The binder covers a helix near the end of the target chain, together with the strands and loops beside it, a surface that mixes nonpolar side chains with lysines and arginines. The target is FabZ, the 3-hydroxyacyl-[acyl-carrier-protein] dehydratase of bacterial fatty acid synthesis.

Target sequence: MTGSPKLNFDINGIKECQRNRHPILFLDKVVDVVPKQRATGVKAFSYNEWFFPAHYEDEPTVPGFILVETMVQTFIMTFLTMPEHKGSKTNFLNIGNGSFRRQIVPGDTLVVNAELASLKRGIARGKADAYVGDEFACSADFVVSIRSATDAIFQKMKEKHS

Starting minibinder, 80 residues: SKELLSKFFDLFDQVFAKDFDSPSFYAALSASYDLMNAMITIDDEDDDNVDIDDDDIDFSRVTDDQIQSVIDLQLSFLAQ

In silico complex, binder last:
Amino acid sequence: MTGSPKLNFDINGIKECQRNRHPILFLDKVVDVVPKQRATGVKAFSYNEWFFPAHYEDEPTVPGFILVETMVQTFIMTFLTMPEHKGSKTNFLNIGNGSFRRQIVPGDTLVVNAELASLKRGIARGKADAYVGDEFACSADFVVSIRSATDAIFQKMKEKHS
Amino acid sequence: SKELLSKFFDLFDQVFAKDFDSPSFYAALSASYDLMNAMITIDDEDDDNVDIDDDDIDFSRVTDDQIQSVIDLQLSFLAQ
Repeated sequence: MTGSPKLNFDINGIKECQRNRHPILFLDKVVDVVPKQRATGVKAFSYNEWFFPAHYEDEPTVPGFILVETMVQTFIMTFLTMPEHKGSKTNFLNIGNGSFRRQIVPGDTLVVNAELASLKRGIARGKADAYVGDEFACSADFVVSIRSATDAIFQKMKEKHS
Repeated sequence: SKELLSKFFDLFDQVFAKDFDSPSFYAALSASYDLMNAMITIDDEDDDNVDIDDDDIDFSRVTDDQIQSVIDLQLSFLAQ
């Protein structure tokens, strides 16, 4: 059985697929991508990150919303790597089943495993779970719309109605 | 009559154009997508590989009350 080649993306490859940019693009690289199925994101947290002095000055930890954003940025790589969706803007529709089991501190590398469960009519559903080494750190479920796909469906409905 | 659907489509265009990141934007957007999906007759269990054609769209699957509820959310966002 031939498997799909696993794709790897450096930061420039990530920027070709998704529209997020510094200071809110957190991923360093994405590896083992199988478009329409899964992706693995990697983020090394340095003390030089802009949020550590604010959260908290005497106890640096990565805020939960940064962890959520890192997970969803990995999740959207499961479908924005499909040629027909590359470069599309996305809208965040729902987050569910969030779990946060350990703090992430300077020097930690977060590895995020994202899976696409379904993609119907421009609505992507799936999940991500993240680890530091072998230790489970956090997870969530996501629902995201793909603007280019939902716009196309919308235009067809408008045309039929008129 | 189809006047409510015309209003829905016109307001949805305005919601997209304004694109102001707020809770009311996401409520209007999500409700609008749910209404659209309710009017599609294909249940594609796989992925987004379906090109929707005219036979796949059935406007009678939604009621005027459902359309008006979505319009109310669209108007609430646009009033901000």

All structures here, and the effect of every mutation on binding, are computed predictions rather than measurements.

## Positions 16 and 57

With tyrosine in place of Phe16 and glutamate in place of Ile57, would you expect a stronger or weaker binder? Much weaker, by prediction, so the start remains the running best.

Binder Phe16, in the first helix, only grazes target Arg147 and Asp151, while Ile57, in a loop, rests against target Lys156, Met157 and Lys160. Losing that nonpolar packing may be costly, but the variant has no reliable pose and neither mutation is isolated.

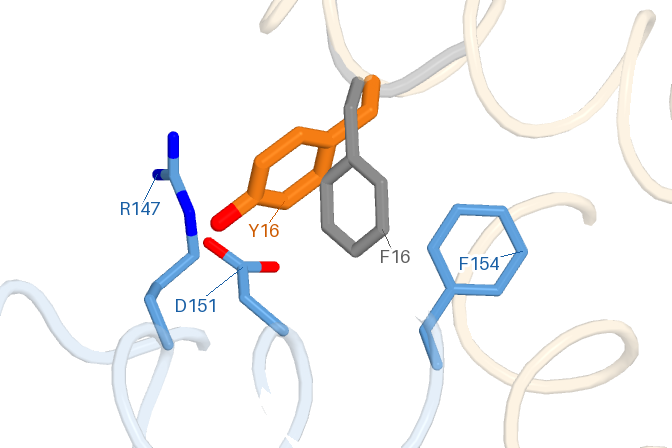
Tyrosine in place of Phe16, overlaid on the earlier pose, with the old side chain gray, the new one orange, and target Arg147, Asp151 and Phe154 blue. Dashes in these pictures mark polar contacts in a single prediction; only those that persist from model to model count as bonds in the text.

## Position 57

Is binding preserved with arginine in place of Ile57? No, it is predicted to fall, and the start stays.

The variant cannot be placed with confidence. Arginine plausibly fits less well against target Met157 and brings a positive charge close to target Lys156 and Lys160.

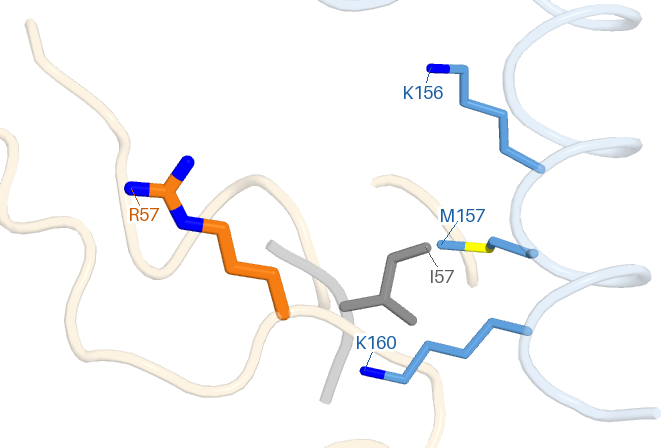
Arginine in place of Ile57, overlaid on the earlier pose beside target Lys156, Met157 and Lys160.

## Positions 5 and 40

Can I order isoleucine in place of Leu5 and lysine in place of Ile40 without losing binding? No, predicted binding drops sharply, and neither is kept.

In the binder's first helix, Leu5 touches target His161, while loop residue Ile40 lies against target Arg121 and Met157. Lysine could be repelled by that arginine, though no dependable pose shows which mutation matters.

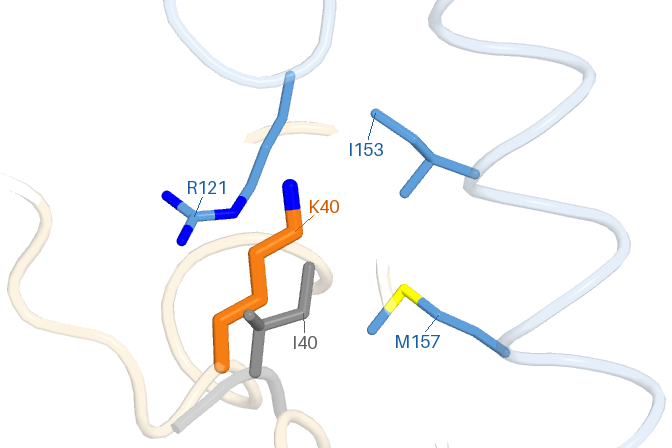
Lysine in place of Ile40, near target Arg121, Ile153 and Met157.

## Positions 13 and 37

Is the variant with glutamate in place of Asp13 and aspartate in place of Asn37 predicted to bind more strongly? Yes, and it becomes the running best.

Binder position 13, in the first helix, keeps its packing on target Phe154 and its salt bridge to target Lys158. In the second helix, position 37 trades a hydrogen bond to target Arg121 for a salt bridge. That charge pairing may help, but the mutations arrive together and other contacts shift too.

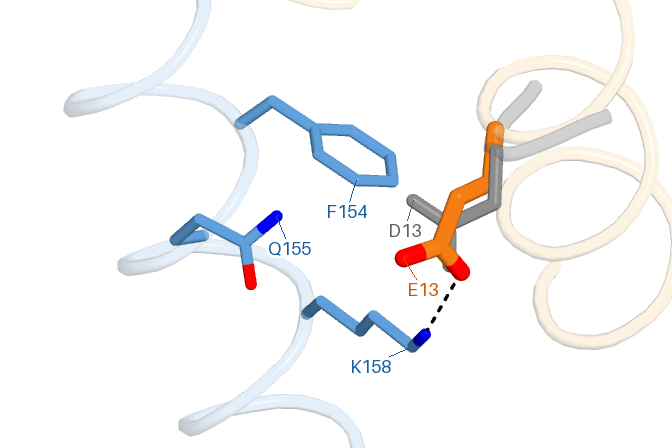
Glutamate in place of Asp13, near target Phe154, Gln155 and Lys158.

## Positions 37 and 42

Would arginine in place of Asp37 and glutamate in place of Ile42 make a stronger or weaker binder? A far weaker one is predicted, so both are dropped.

Binder Ile42, in a loop, only brushes target Arg121, whereas Asp37 pairs with its charge. Reversing the charge at 37 probably turns attraction into repulsion, although there is no trustworthy pose to check.

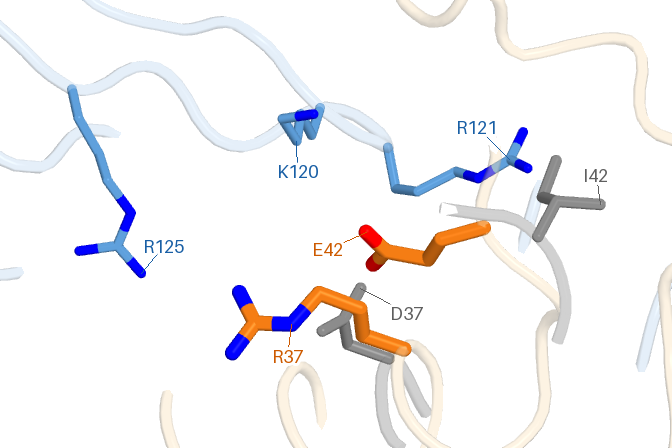
Arginine in place of Asp37 and glutamate in place of Ile42, near target Lys120, Arg121 and Arg125.

## Position 16

Is binding preserved with glutamate in place of Phe16? It is predicted to be preserved and improved, making this the running best.

The binder's ring lies against target Arg147 and Asp151, whereas glutamate forms a salt bridge with that arginine. The attraction appears to outweigh having the negative aspartate nearby. Binder Tyr33 also gains a hydrogen bond to target Ser145.

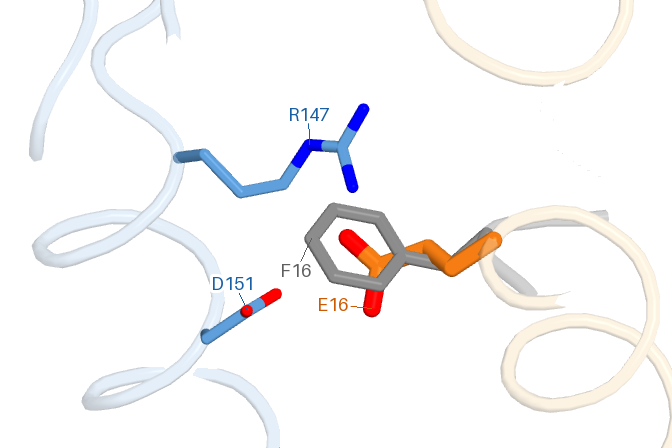
Glutamate in place of Phe16, near target Arg147 and Asp151.

## Positions 26 and 37

Can I order glutamine in place of Tyr26 and glutamate in place of Asp37 without worrying about binding? Yes, a large improvement is predicted, and both join the running best.

In the binder's second helix, Tyr26 contacts target Asn91, while glutamine lies against target Phe92 and Leu93. Binder Glu37 keeps the salt bridge to target Arg121 and adds one to Lys120 next door, perhaps through its longer reach. Neither mutation can be credited alone.

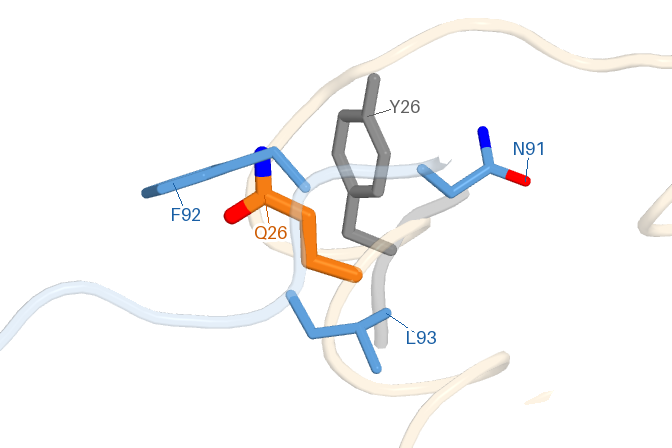
Glutamine in place of Tyr26, near target Asn91, Phe92 and Leu93.

## Positions 2 and 33

Is binding predicted to strengthen with isoleucine in place of Lys2 and leucine in place of Tyr33? No, it appears far weaker in the prediction, and the running best stands.

Binder Lys2, in the first helix, contacts target His161. Tyr33, in the second, nestles against target Leu93, Ile123, Ser145 and Thr150 and hydrogen-bonds to the serine. Leucine lacks both ring and hydroxyl, a possible cause, but the pose is uncertain and position 2 may contribute.

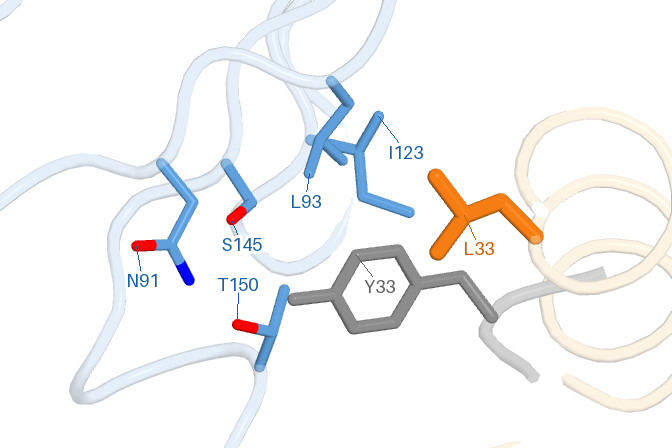
Leucine in place of Tyr33, near target Leu93, Ile123, Ser145 and Thr150.

## Positions 16 and 57 again

With tyrosine in place of Glu16 and tryptophan in place of Ile57, would you call the binder stronger or weaker? Much weaker, as computed, and neither carries forward.

Tyrosine packs broadly and hydrogen-bonds to target Thr150 and Asp151, but forfeits the salt bridge to target Arg147. Tryptophan finds no steady contact to replace the isoleucine's, and binder Lys2 and Leu5 lose target His161. The new contacts apparently fail to offset these losses.

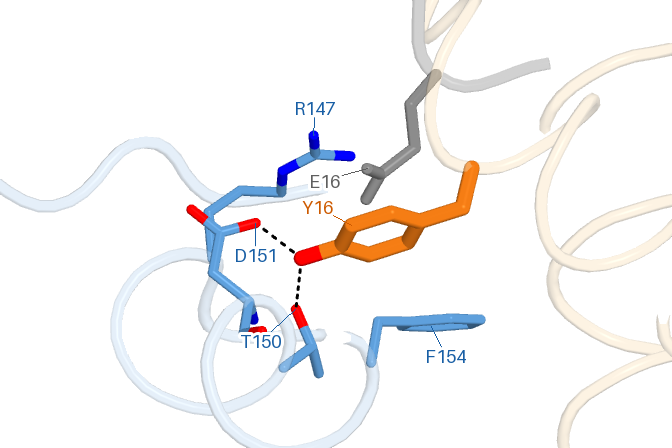
Tyrosine in place of Glu16, near target Arg147, Thr150, Asp151 and Phe154.

## Positions 48 and 57

Does binding hold with glutamate in place of Asp48 and alanine in place of Ile57? No, modelled binding is greatly reduced, so both are set aside.

Binder loop position 48 leaves target Leu119 and Glu84 for a salt bridge with target Lys36. Alanine still touches target Lys160 but misses its neighbours Lys156 and Met157. It may be too small, though contacts elsewhere also vanish.

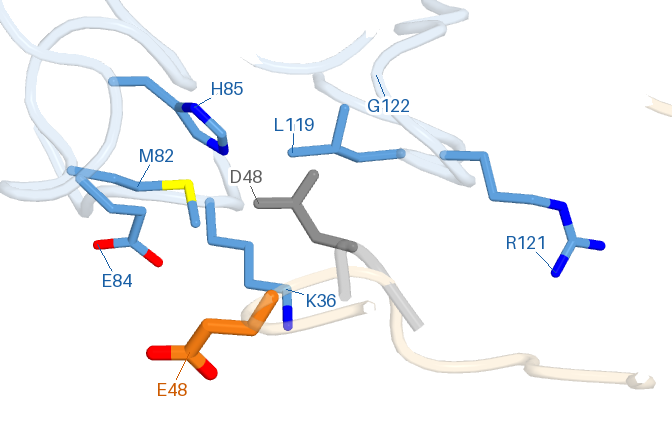
Glutamate in place of Asp48, near target Lys36, Glu84 and Leu119.

## Positions 2 and 52

Can I safely order isoleucine in place of Lys2 and valine in place of Ile52? No, binding is expected to fall steeply, and the running best is unchanged.

Binder Ile52, in a loop, leans on target Ile153 and Lys156, which the shorter valine might reach poorly. However, both variants with isoleucine at position 2 fare badly, and without a reliable pose the cause stays open.

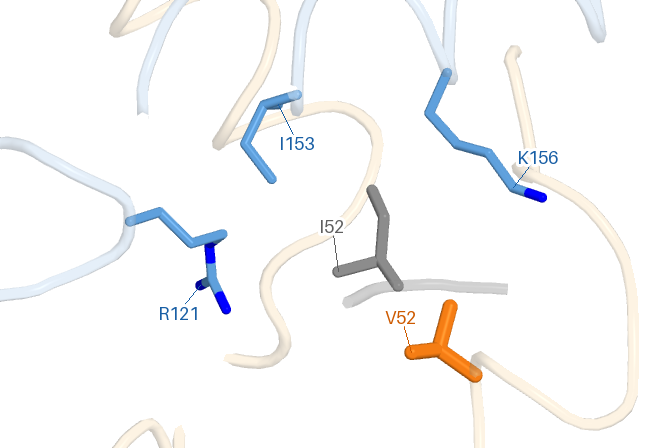
Valine in place of Ile52, overlaid on the earlier pose beside target Arg121, Ile153 and Lys156.

## Position 29

Is glutamate in place of Leu29 predicted to strengthen binding? No, the prediction is far weaker, and leucine stays.

From the binder's second helix, leucine covers target Asn91 and Leu93. Glutamate hydrogen-bonds to the former and still touches the latter, but binder Glu16 and Asp19 lose their salt bridges to target Arg147 and Lys89, respectively. A charge at this partly nonpolar spot may unsettle the surrounding interface.

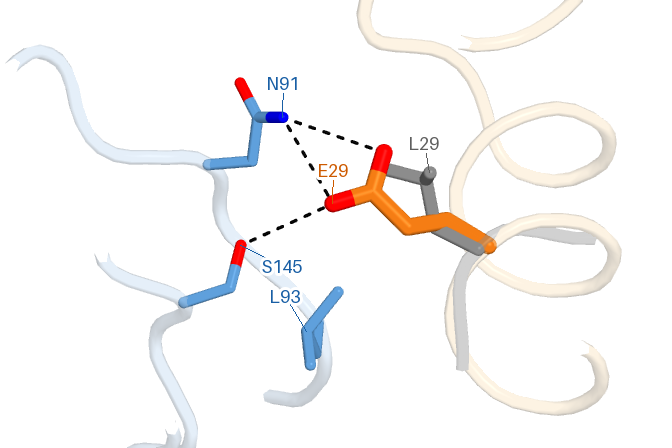
Glutamate in place of Leu29, near target Asn91, Leu93 and Ser145.

## Positions 19 and 57

Would tyrosine in place of Asp19 and glutamine in place of Ile57 give stronger or weaker binding? Far weaker binding is predicted, and neither is retained.

Binder Asp19, in a loop, forms salt bridges with target Lys89 and Arg147, which tyrosine cannot do. Glutamine would put a polar group by target Met157. Either could hurt, and no credible pose distinguishes them.

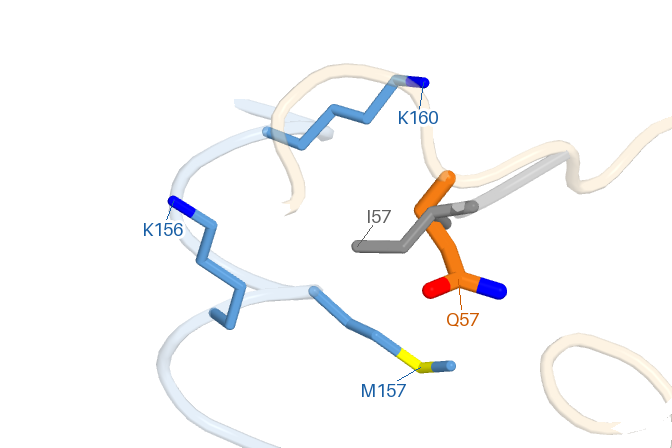
Glutamine in place of Ile57, overlaid on the earlier pose beside target Lys156, Met157 and Lys160.

## Positions 13 and 29

Is binding preserved with aspartate in place of Glu13 and lysine in place of Leu29? No, a large loss is computed, so the running best remains.

Aspartate keeps contact with target Phe154 and the salt bridge to target Lys158, but lysine scarcely reaches target Asn91 and Leu93. The same salt bridges disappear as with glutamate at 29, suggesting that neither charge suits this position.

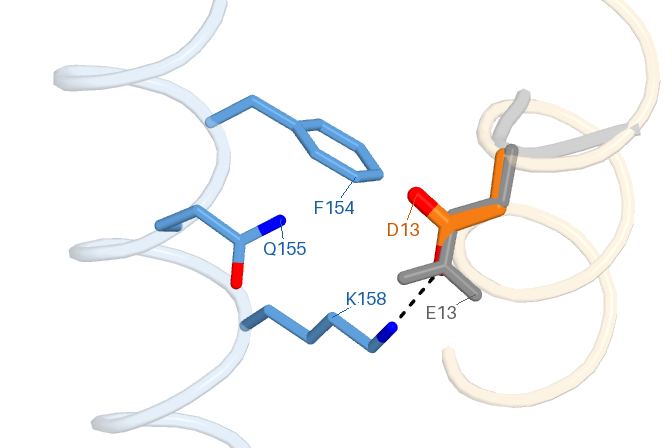
Aspartate in place of Glu13, near target Phe154, Gln155 and Lys158.

## Position 59

Can I order tyrosine in place of Phe59 without losing binding? Yes, predicted binding holds about steady, though the running best keeps phenylalanine.

In this binder loop, either ring rests on target Lys160 and His161. Tyrosine adds hydrogen bonds to the backbone of target Met157 and His161 while contacts to target Lys156 rearrange, so gains and losses may cancel.

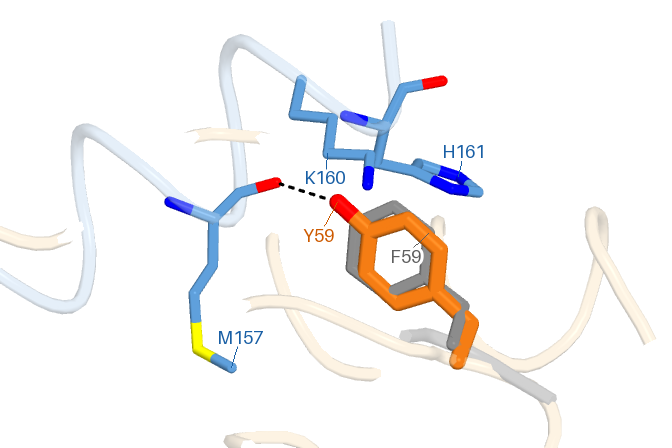
Tyrosine in place of Phe59, near target Met157, Lys160 and His161.

## What the target wants

The overall best design has glutamate in place of Asp13, Phe16 and Asn37, and glutamine in place of Tyr26. It is predicted to bind far more strongly than the start.

Its sequence: SKELLSKFFDLFEQVEAKDFDSPSFQAALSASYDLMEAMITIDDEDDDNVDIDDDDIDFSRVTDDQIQSVIDLQLSFLAQ

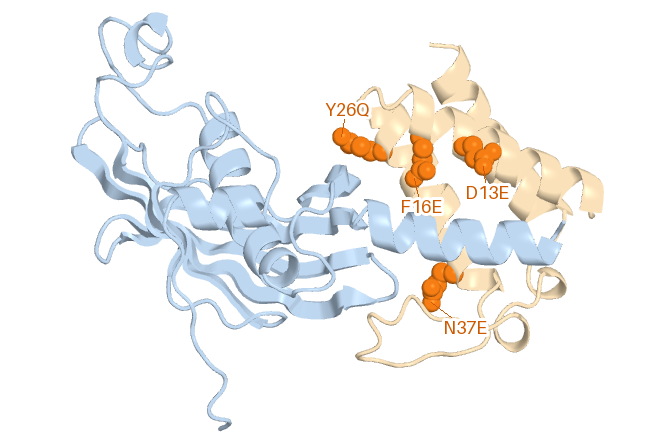
The whole final complex, with the target pale blue, the binder pale orange and side chains that differ from the start as orange spheres.

The predictions favor nonpolar packing bordered by acidic side chains. Binder Phe9, Phe12, Met36, Met39 and Ile40 together cover target Phe154 and Met157, while binder Leu29 and Tyr33 lie on the target's strands, with Gln26 alongside. The binder's acids meet the target's bases: Glu13 with Lys158, Glu16 with Arg147, Asp19 with Lys89 and Arg147, and Glu37 with Lys120 and Arg121. Among these, only Glu16 shows a benefit in isolation.

The predictions also favor keeping binder Ile57, since every variant replacing it fares worse, and they accept phenylalanine or tyrosine at 59. They argue against a charge at binder position 29 and, less certainly because the mutations are paired, against positive charges at 37 or 40 and against replacing binder Lys2, Tyr33 or Ile52.